# Editing a minibinder against a Cryobacterium antibiotic biosynthesis monooxygenase

Target, antibiotic biosynthesis monooxygenase from Cryobacterium: MLEYTTFFWSVKVCQIDYAQPISRDLNLFGALVPITAFLDIHVKPESLAEAPDVIHDTLLATRAFDGCLGVDVLVDTEDPTHFVLVEKWISLDHDTAYRTYRAGPGKSSLGTILSGTPVLTKFEIATDI

Starting minibinder: SALLEEALRRLRELGFSERLVEAVRSYLEDPAWERHGFTEVKLRIVEQFPDLSDEEAEQVYEVLKAYYQARAEAAAQ

Here is the predicted structure of the unmutated complex.
Amino acid sequence: MLEYTTFFWSVKVCQIDYAQPISRDLNLFGALVPITAFLDIHVKPESLAEAPDVIHDTLLATRAFDGCLGVDVLVDTEDPTHFVLVEKWISLDHDTAYRTYRAGPGKSSLGTILSGTPVLTKFEIATDI
Amino acid sequence: SALLEEALRRLRELGFSERLVEAVRSYLEDPAWERHGFTEVKLRIVEQFPDLSDEEAEQVYEVLKAYYQARAEAAAQ
């Protein structure tokens, strides 16, 4: 009977062992360096009304992609056409696989609403600062 | 949503407890989790249900993956 125990999850959370079975996609031992990617985009003024929906729909596939930890959508406080997608990936390999997917079978309609070429930059967390 | 209820139905058919089914519902319905990816949700389920065997965990992962993929495909149409 595994009906319920709040204390069970609390104890496990405090002692979460990232050494859980490595054969799963949860290989966190030393091989995975999380990547934060910034996709800097400008939306055509005439497409601003549809931009939230187009971005949202695009990101459903992004968030479903293996290794995606999440995506925040930022809007420039000085320029309503300027968005930055802050993407968190569990590793560079996962980020690279996602970009390959988007360049081929996963091509989205996001490009149709942009006024220019997106700029993609990638960062690791600086753990010694 | 119909996709969410289908995912929860599949979990029940596989024999998972209502406690697990409701935990999945809470993650997938919570607006704060909308911006999180599939990988983060599966990590949280494993943390919350440490007694799952590898086979059970894989079954849950496949149901979640199908849900996220179906949601993305529906939006692409």

All structures and binding effects were predicted from computer-built interfaces, and none was measured.

## Trial 1: P50V+D54R

The edits replaced loop residue Pro50 and helix 4 residue Asp54 in the starting binder, which could not be placed reliably on the target. Predicted affinity was roughly maintained. The variant's placement was just as uncertain, so the starting design remained the template.

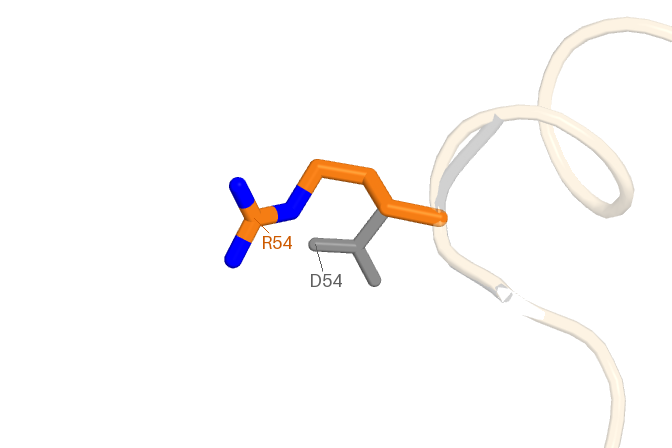
D54R, with no target residue near enough to draw; close-ups show old side chains in gray, new ones in orange and target residues in blue. Throughout, dashed lines are the polar contacts of just the one model drawn; the discussion ignores those that don't recur across predictions.

## Trial 2: R19M+E47Q

This pair removed charges from the binder's Arg19 in helix 2 and Glu47 in helix 3, neither with known contacts. Relative to the template, it made an about equivalent binder in the prediction. Again no dependable binding mode emerged, and the edits were dropped.

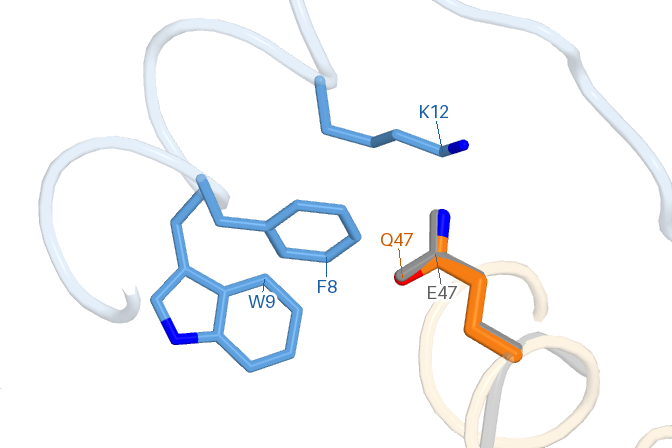
E47Q, shown with target Phe8, Trp9 and Lys12.

## Trial 3: W33Y+E40A

The binder's Trp33 sat in a loop and Glu40 in helix 3, both still without assignable contacts. Predicted binding went up, and the variant became the template.

The binder now had a defined position, with Ala40 against target Leu69 and Tyr33 making no consistent contact. A small nonpolar side chain plausibly suited that leucine better than a charged glutamate, although neither edit was tested alone.

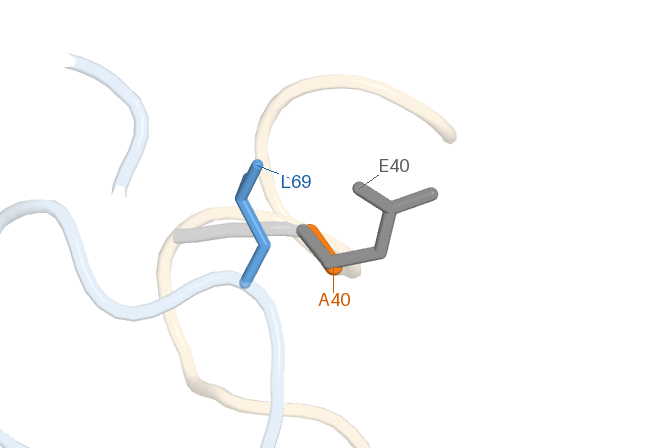
E40A, shown with target Leu69.

## Trial 4: L52A+A57Y

Neither the binder's loop residue Leu52 nor its helix 4 residue Ala57 touched the target consistently. The variant was predicted to leave affinity about where it was. The binder shifted, but neither replacement found a lasting partner, which probably explained the tie. The template stayed.

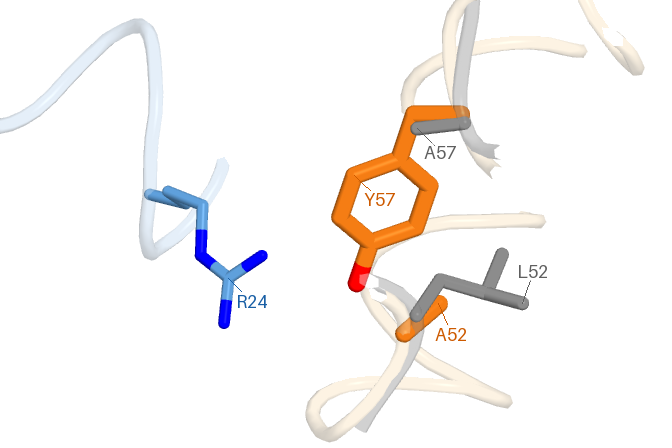
A57Y and L52A, shown with target Arg24.

## Trial 5: A72L

The binder's Ala72, in helix 4, rested against Leu60 and Ala61 of a target helix. Against the template, A72L roughly tied on predicted affinity and was not kept.

Leucine touched the same two residues, but the binder moved. Its Arg71 left target Leu60, its Ala75 left target Asp57, and a backbone hydrogen bond to target Arg63 passed from binder Arg35 to Glu34. The extra bulk seemed to rearrange contacts without a net gain.

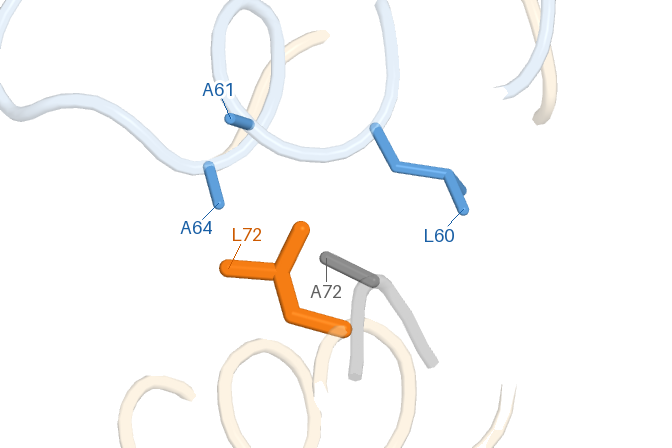
A72L, shown with target Leu60, Ala61 and Ala64.

## Trial 6: A75S

Near the end of helix 4, the binder's Ala75 lay against target Asp57. With A75S, the target was expected to be held about equally tightly.

Serine formed a hydrogen bond to Asp57 as the binder shifted. Such a bond may do little more than replace bonds to water, which could explain the lack of gain. The template kept alanine.

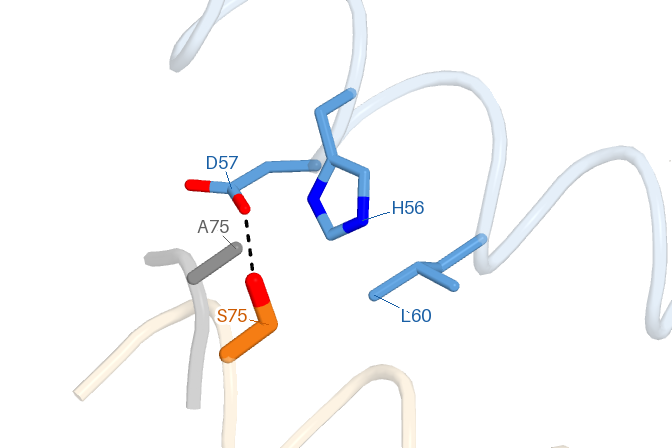
A75S, shown with target His56, Asp57 and Leu60.

## Trial 7: P50M+K65Y

The binder's loop residue Pro50 grazed target Tyr18, while Lys65 in helix 4 brushed target Ala64 and Asp66. Predicted affinity worsened, and the pair was discarded.

The variant could no longer be placed with confidence. Losing a positive charge near Asp66 may have hurt, as may loosening the proline's loop, but such faint contacts did not settle the cause.

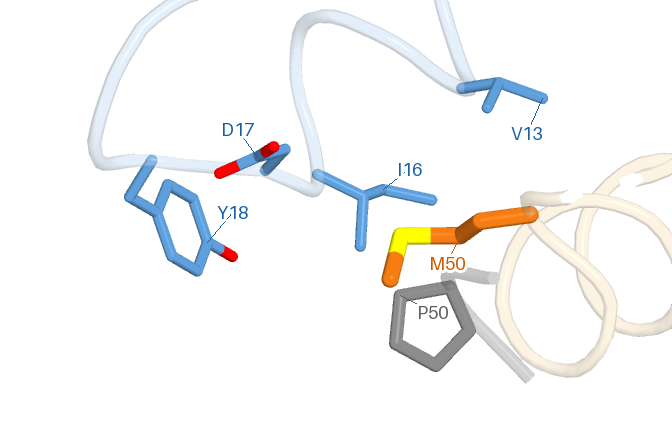
P50M, shown with target Val13, Ile16, Asp17 and Tyr18.

## Trial 8: S26R+A66E

The binder's Ser26 in helix 2 and Ala66 in helix 4 had no regular partners on the target. Relative to the template, the edits made a better predicted binder, and both were carried forward.

The binder shifted, yet neither new residue engaged the target steadily. The contacts did not explain the gain, and any effect on the binder's own fold remained conjecture.

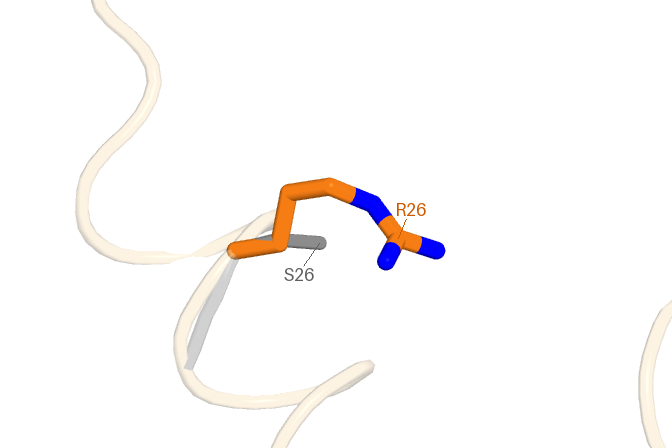
S26R, with no target residue near enough to draw.

## Trial 9: F38Y+A72P

The binder's Phe38, in helix 3, lay against target Ala64 and Asp66 and shared a backbone hydrogen bond with target Arg63. Binder Ala72 touched target Leu60 and Ala61. Predicted binding fell sharply, and the template stayed.

No reliable binding mode survived. Proline lacks the backbone NH that a helix uses for hydrogen bonding, so it may have distorted helix 4. Tyrosine's hydroxyl may also have fitted poorly, and the two effects could not be separated.

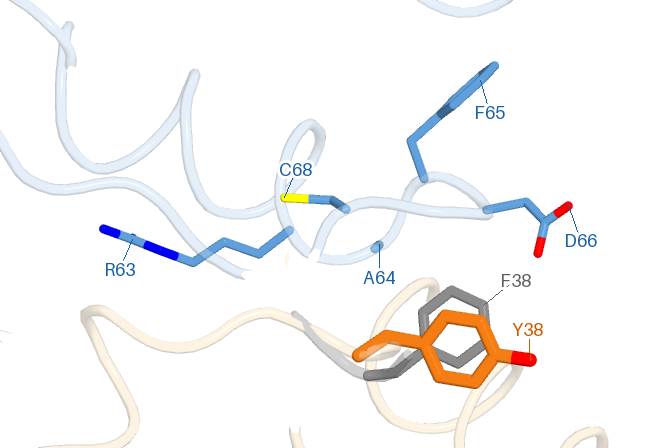
F38Y, shown with target Arg63, Ala64, Phe65, Asp66 and Cys68.

## Trial 10: P31E+G37K

Both binder positions lay in the loop before helix 3. Pro31 had no lasting target contact, whereas Gly37 was hydrogen bonded, backbone to backbone, to Leu69 in a target strand. The variant was predicted to be strongly affinity-lowering and was set aside.

Its placement became uncertain. Glycine allows close approaches and backbone angles that lysine does not, making G37K a reasonable suspect, although removing Pro31 could also have disturbed the loop.

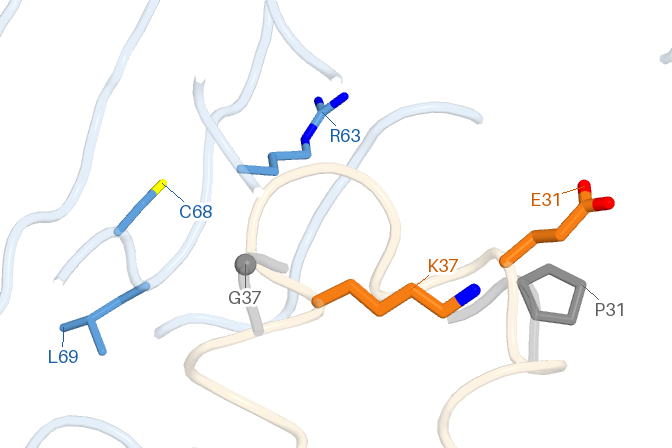
G37K and P31E, shown with target Arg63, Cys68 and Leu69.

## Trial 11: K42F

The binder's Lys42, in helix 3, made no sustained contact with the target. Against the template, K42F won on predicted affinity by a wide margin and became the new template.

Phe42 packed against target Trp9. As the binder resettled, its Phe38 reached target Phe65 and its Lys65 formed a salt bridge with target Asp66. The ring probably buried nonpolar surface that lysine could not, with the improved seating adding to the gain.

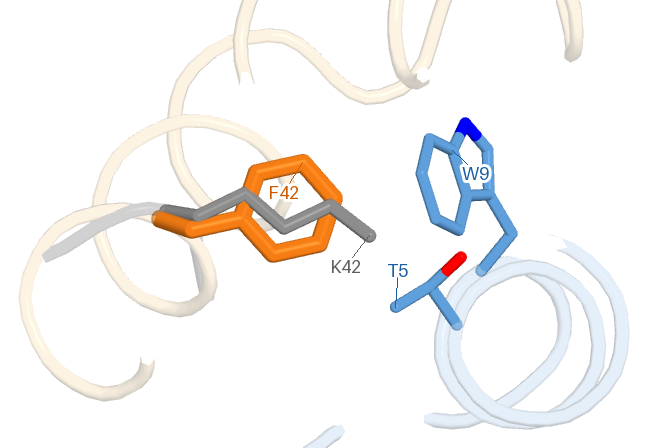
K42F, shown with target Thr5 and Trp9.

## Trial 12: A40G

The edit removed the methyl group with which the binder's Ala40 touched target Leu69. The target was expected to be held more weakly, so alanine stayed.

The binder shifted, and its Gly40 and Thr39 both made backbone hydrogen bonds with target Cys68. These apparently did not compensate for the lost packing, or for glycine's tendency to loosen a helix.

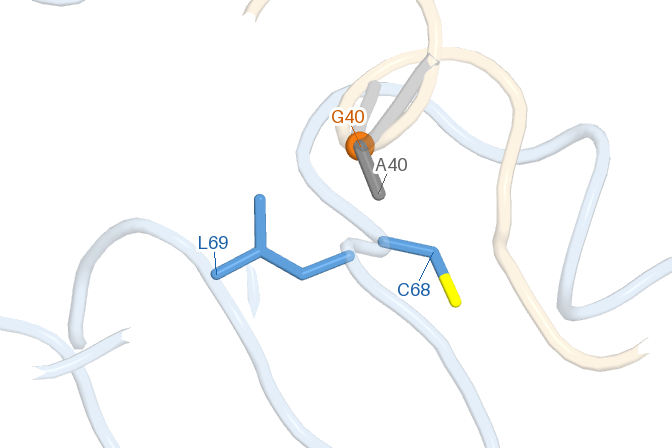
A40G, shown with target Cys68 and Leu69.

## Trial 13: E55D

The binder's Glu55, in helix 4, had no steady target partner. Predicted affinity was essentially maintained, and the template was unchanged.

Aspartate kept the charge and likewise found no partner. The binder nevertheless moved and its Phe42 lost contact with target Trp9, a caution against crediting the whole gain from K42F to that one contact.

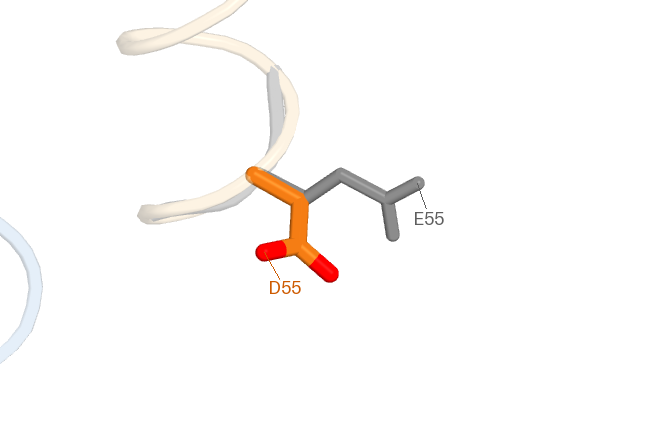
E55D, with no target residue near enough to draw.

## Trial 14: R35E+T39A

The binder's loop residue Arg35 formed a salt bridge with target Asp72, lay against and hydrogen bonded to target Tyr18, and made backbone hydrogen bonds with target Arg63 and Val71. Binder Thr39, in helix 3, touched target Gly67 and Leu69 and hydrogen bonded to the Gly67 backbone. Relative to the template, the pair made a far poorer predicted binder and was rejected.

In the shifted complex, Glu35 kept the backbone bonds but lost Tyr18 and put a negative charge beside Asp72. Ala39 retained only the packing against Gly67. Charge repulsion and the missing threonine hydroxyl could both have contributed.

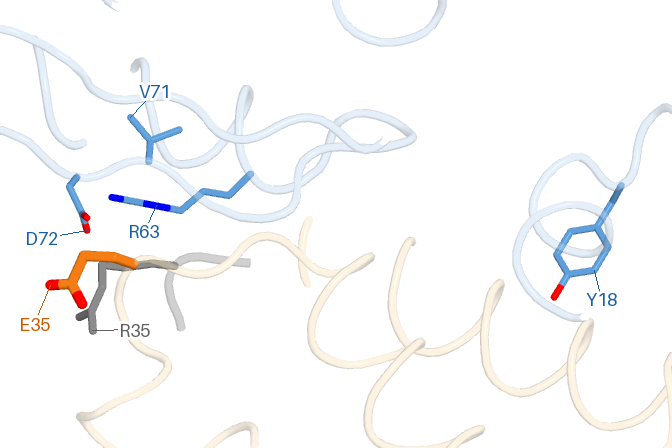
R35E, shown with target Tyr18, Arg63, Val71 and Asp72.

## Trial 15: R44I+Y68R

The binder's Arg44, in helix 3, lay along target Gln15 and Ile16 and hydrogen bonded to the Ile16 backbone. Binder Tyr68, in helix 4, covered target Arg63 and Ala64. Predicted binding dropped steeply, and the template stayed.

Ile44 had no lasting contact, and Arg68 touched only Ala64. The binder moved, losing the three contacts gained with K42F. Its Thr39 and Phe42 met target Phe29 instead, and Thr39 made a backbone bond with target Cys68. Isoleucine probably lacked arginine's reach and side-chain hydrogen bonding, while Arg68 may have been unwelcome near target Arg63.

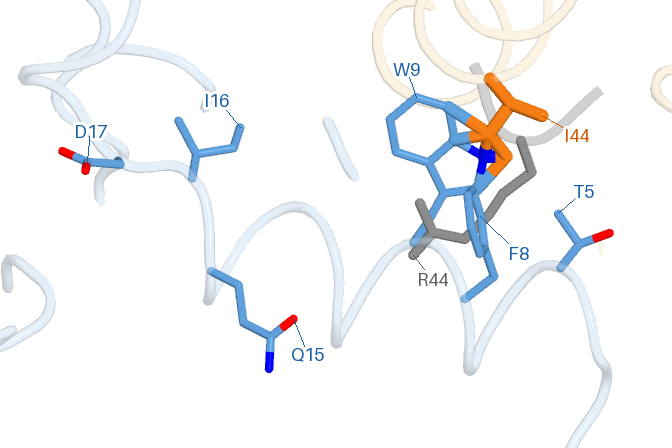
R44I, shown with target Thr5, Phe8, Trp9, Gln15, Ile16 and Asp17.

## Trial 16: F38A+R44K

Both binder residues sat in helix 3. Phe38 packed against target Ala64, Phe65 and Asp66, with a backbone bond to target Arg63, and Arg44 held target Gln15 and Ile16. The variant was predicted to be affinity-lowering and was not adopted.

Ala38 kept only the backbone bond, Lys44 had no steady partner, and binder Phe42 slipped off target Trp9. Positive charge alone seemed insufficient to preserve the contacts at position 44, though the missing ring at 38 could also have explained the decline.

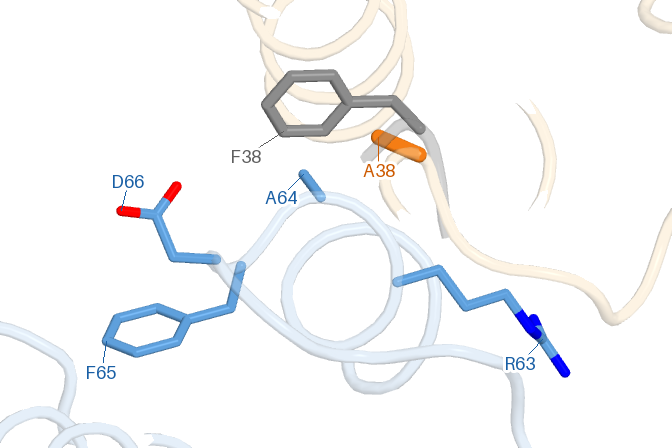
F38A, shown with target Arg63, Ala64, Phe65 and Asp66.

## The best design and what the target wants

The best design came from trial 11 and carried S26R+W33Y+E40A+K42F+A66E. Its interface was modelled with confidence, and its predicted binding far exceeded that of the start.

Final minibinder: SALLEEALRRLRELGFSERLVEAVRRYLEDPAYERHGFTAVFLRIVEQFPDLSDEEAEQVYEVLKEYYQARAEAAAQ

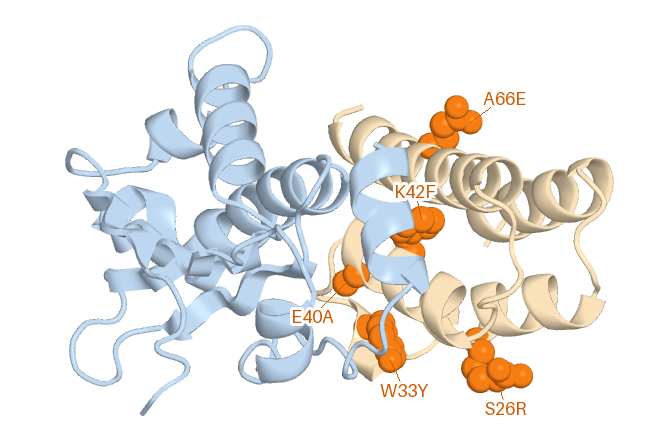
The final complex, with the target pale blue, the binder pale orange and side chains differing from the start as orange spheres.

The predictions favored a binder whose loop and helix 3 fitted closely against target residues 63 to 72. That meant arginine at binder position 35 for target Asp72 and Tyr18, glycine at 37 beside target Leu69, phenylalanine at 38 for target Ala64 to Asp66, and threonine at 39 for the target Gly67 backbone. Further along, they favored alanine at 40 against target Leu69, phenylalanine at 42 against target Trp9, and arginine at 44 reaching target Ile16. Of these, only positions 40 and 42 were tested by single edits.

In helix 4, the favored design placed Lys65 by target Asp66, Tyr68 over target Arg63 and Ala64, and Ala72 against target Leu60 and Ala61, where leucine was tolerated without benefit.

The predictions argued against glycine at binder position 40 and, less certainly because the edits were paired, against negative charge at 35, bulk at 37, alanine or tyrosine at 38, replacing Arg44, and proline at 72. Extra hydrogen bonds did not by themselves improve predicted binding, and the largest gain came from bringing a nonpolar ring to the target's surface.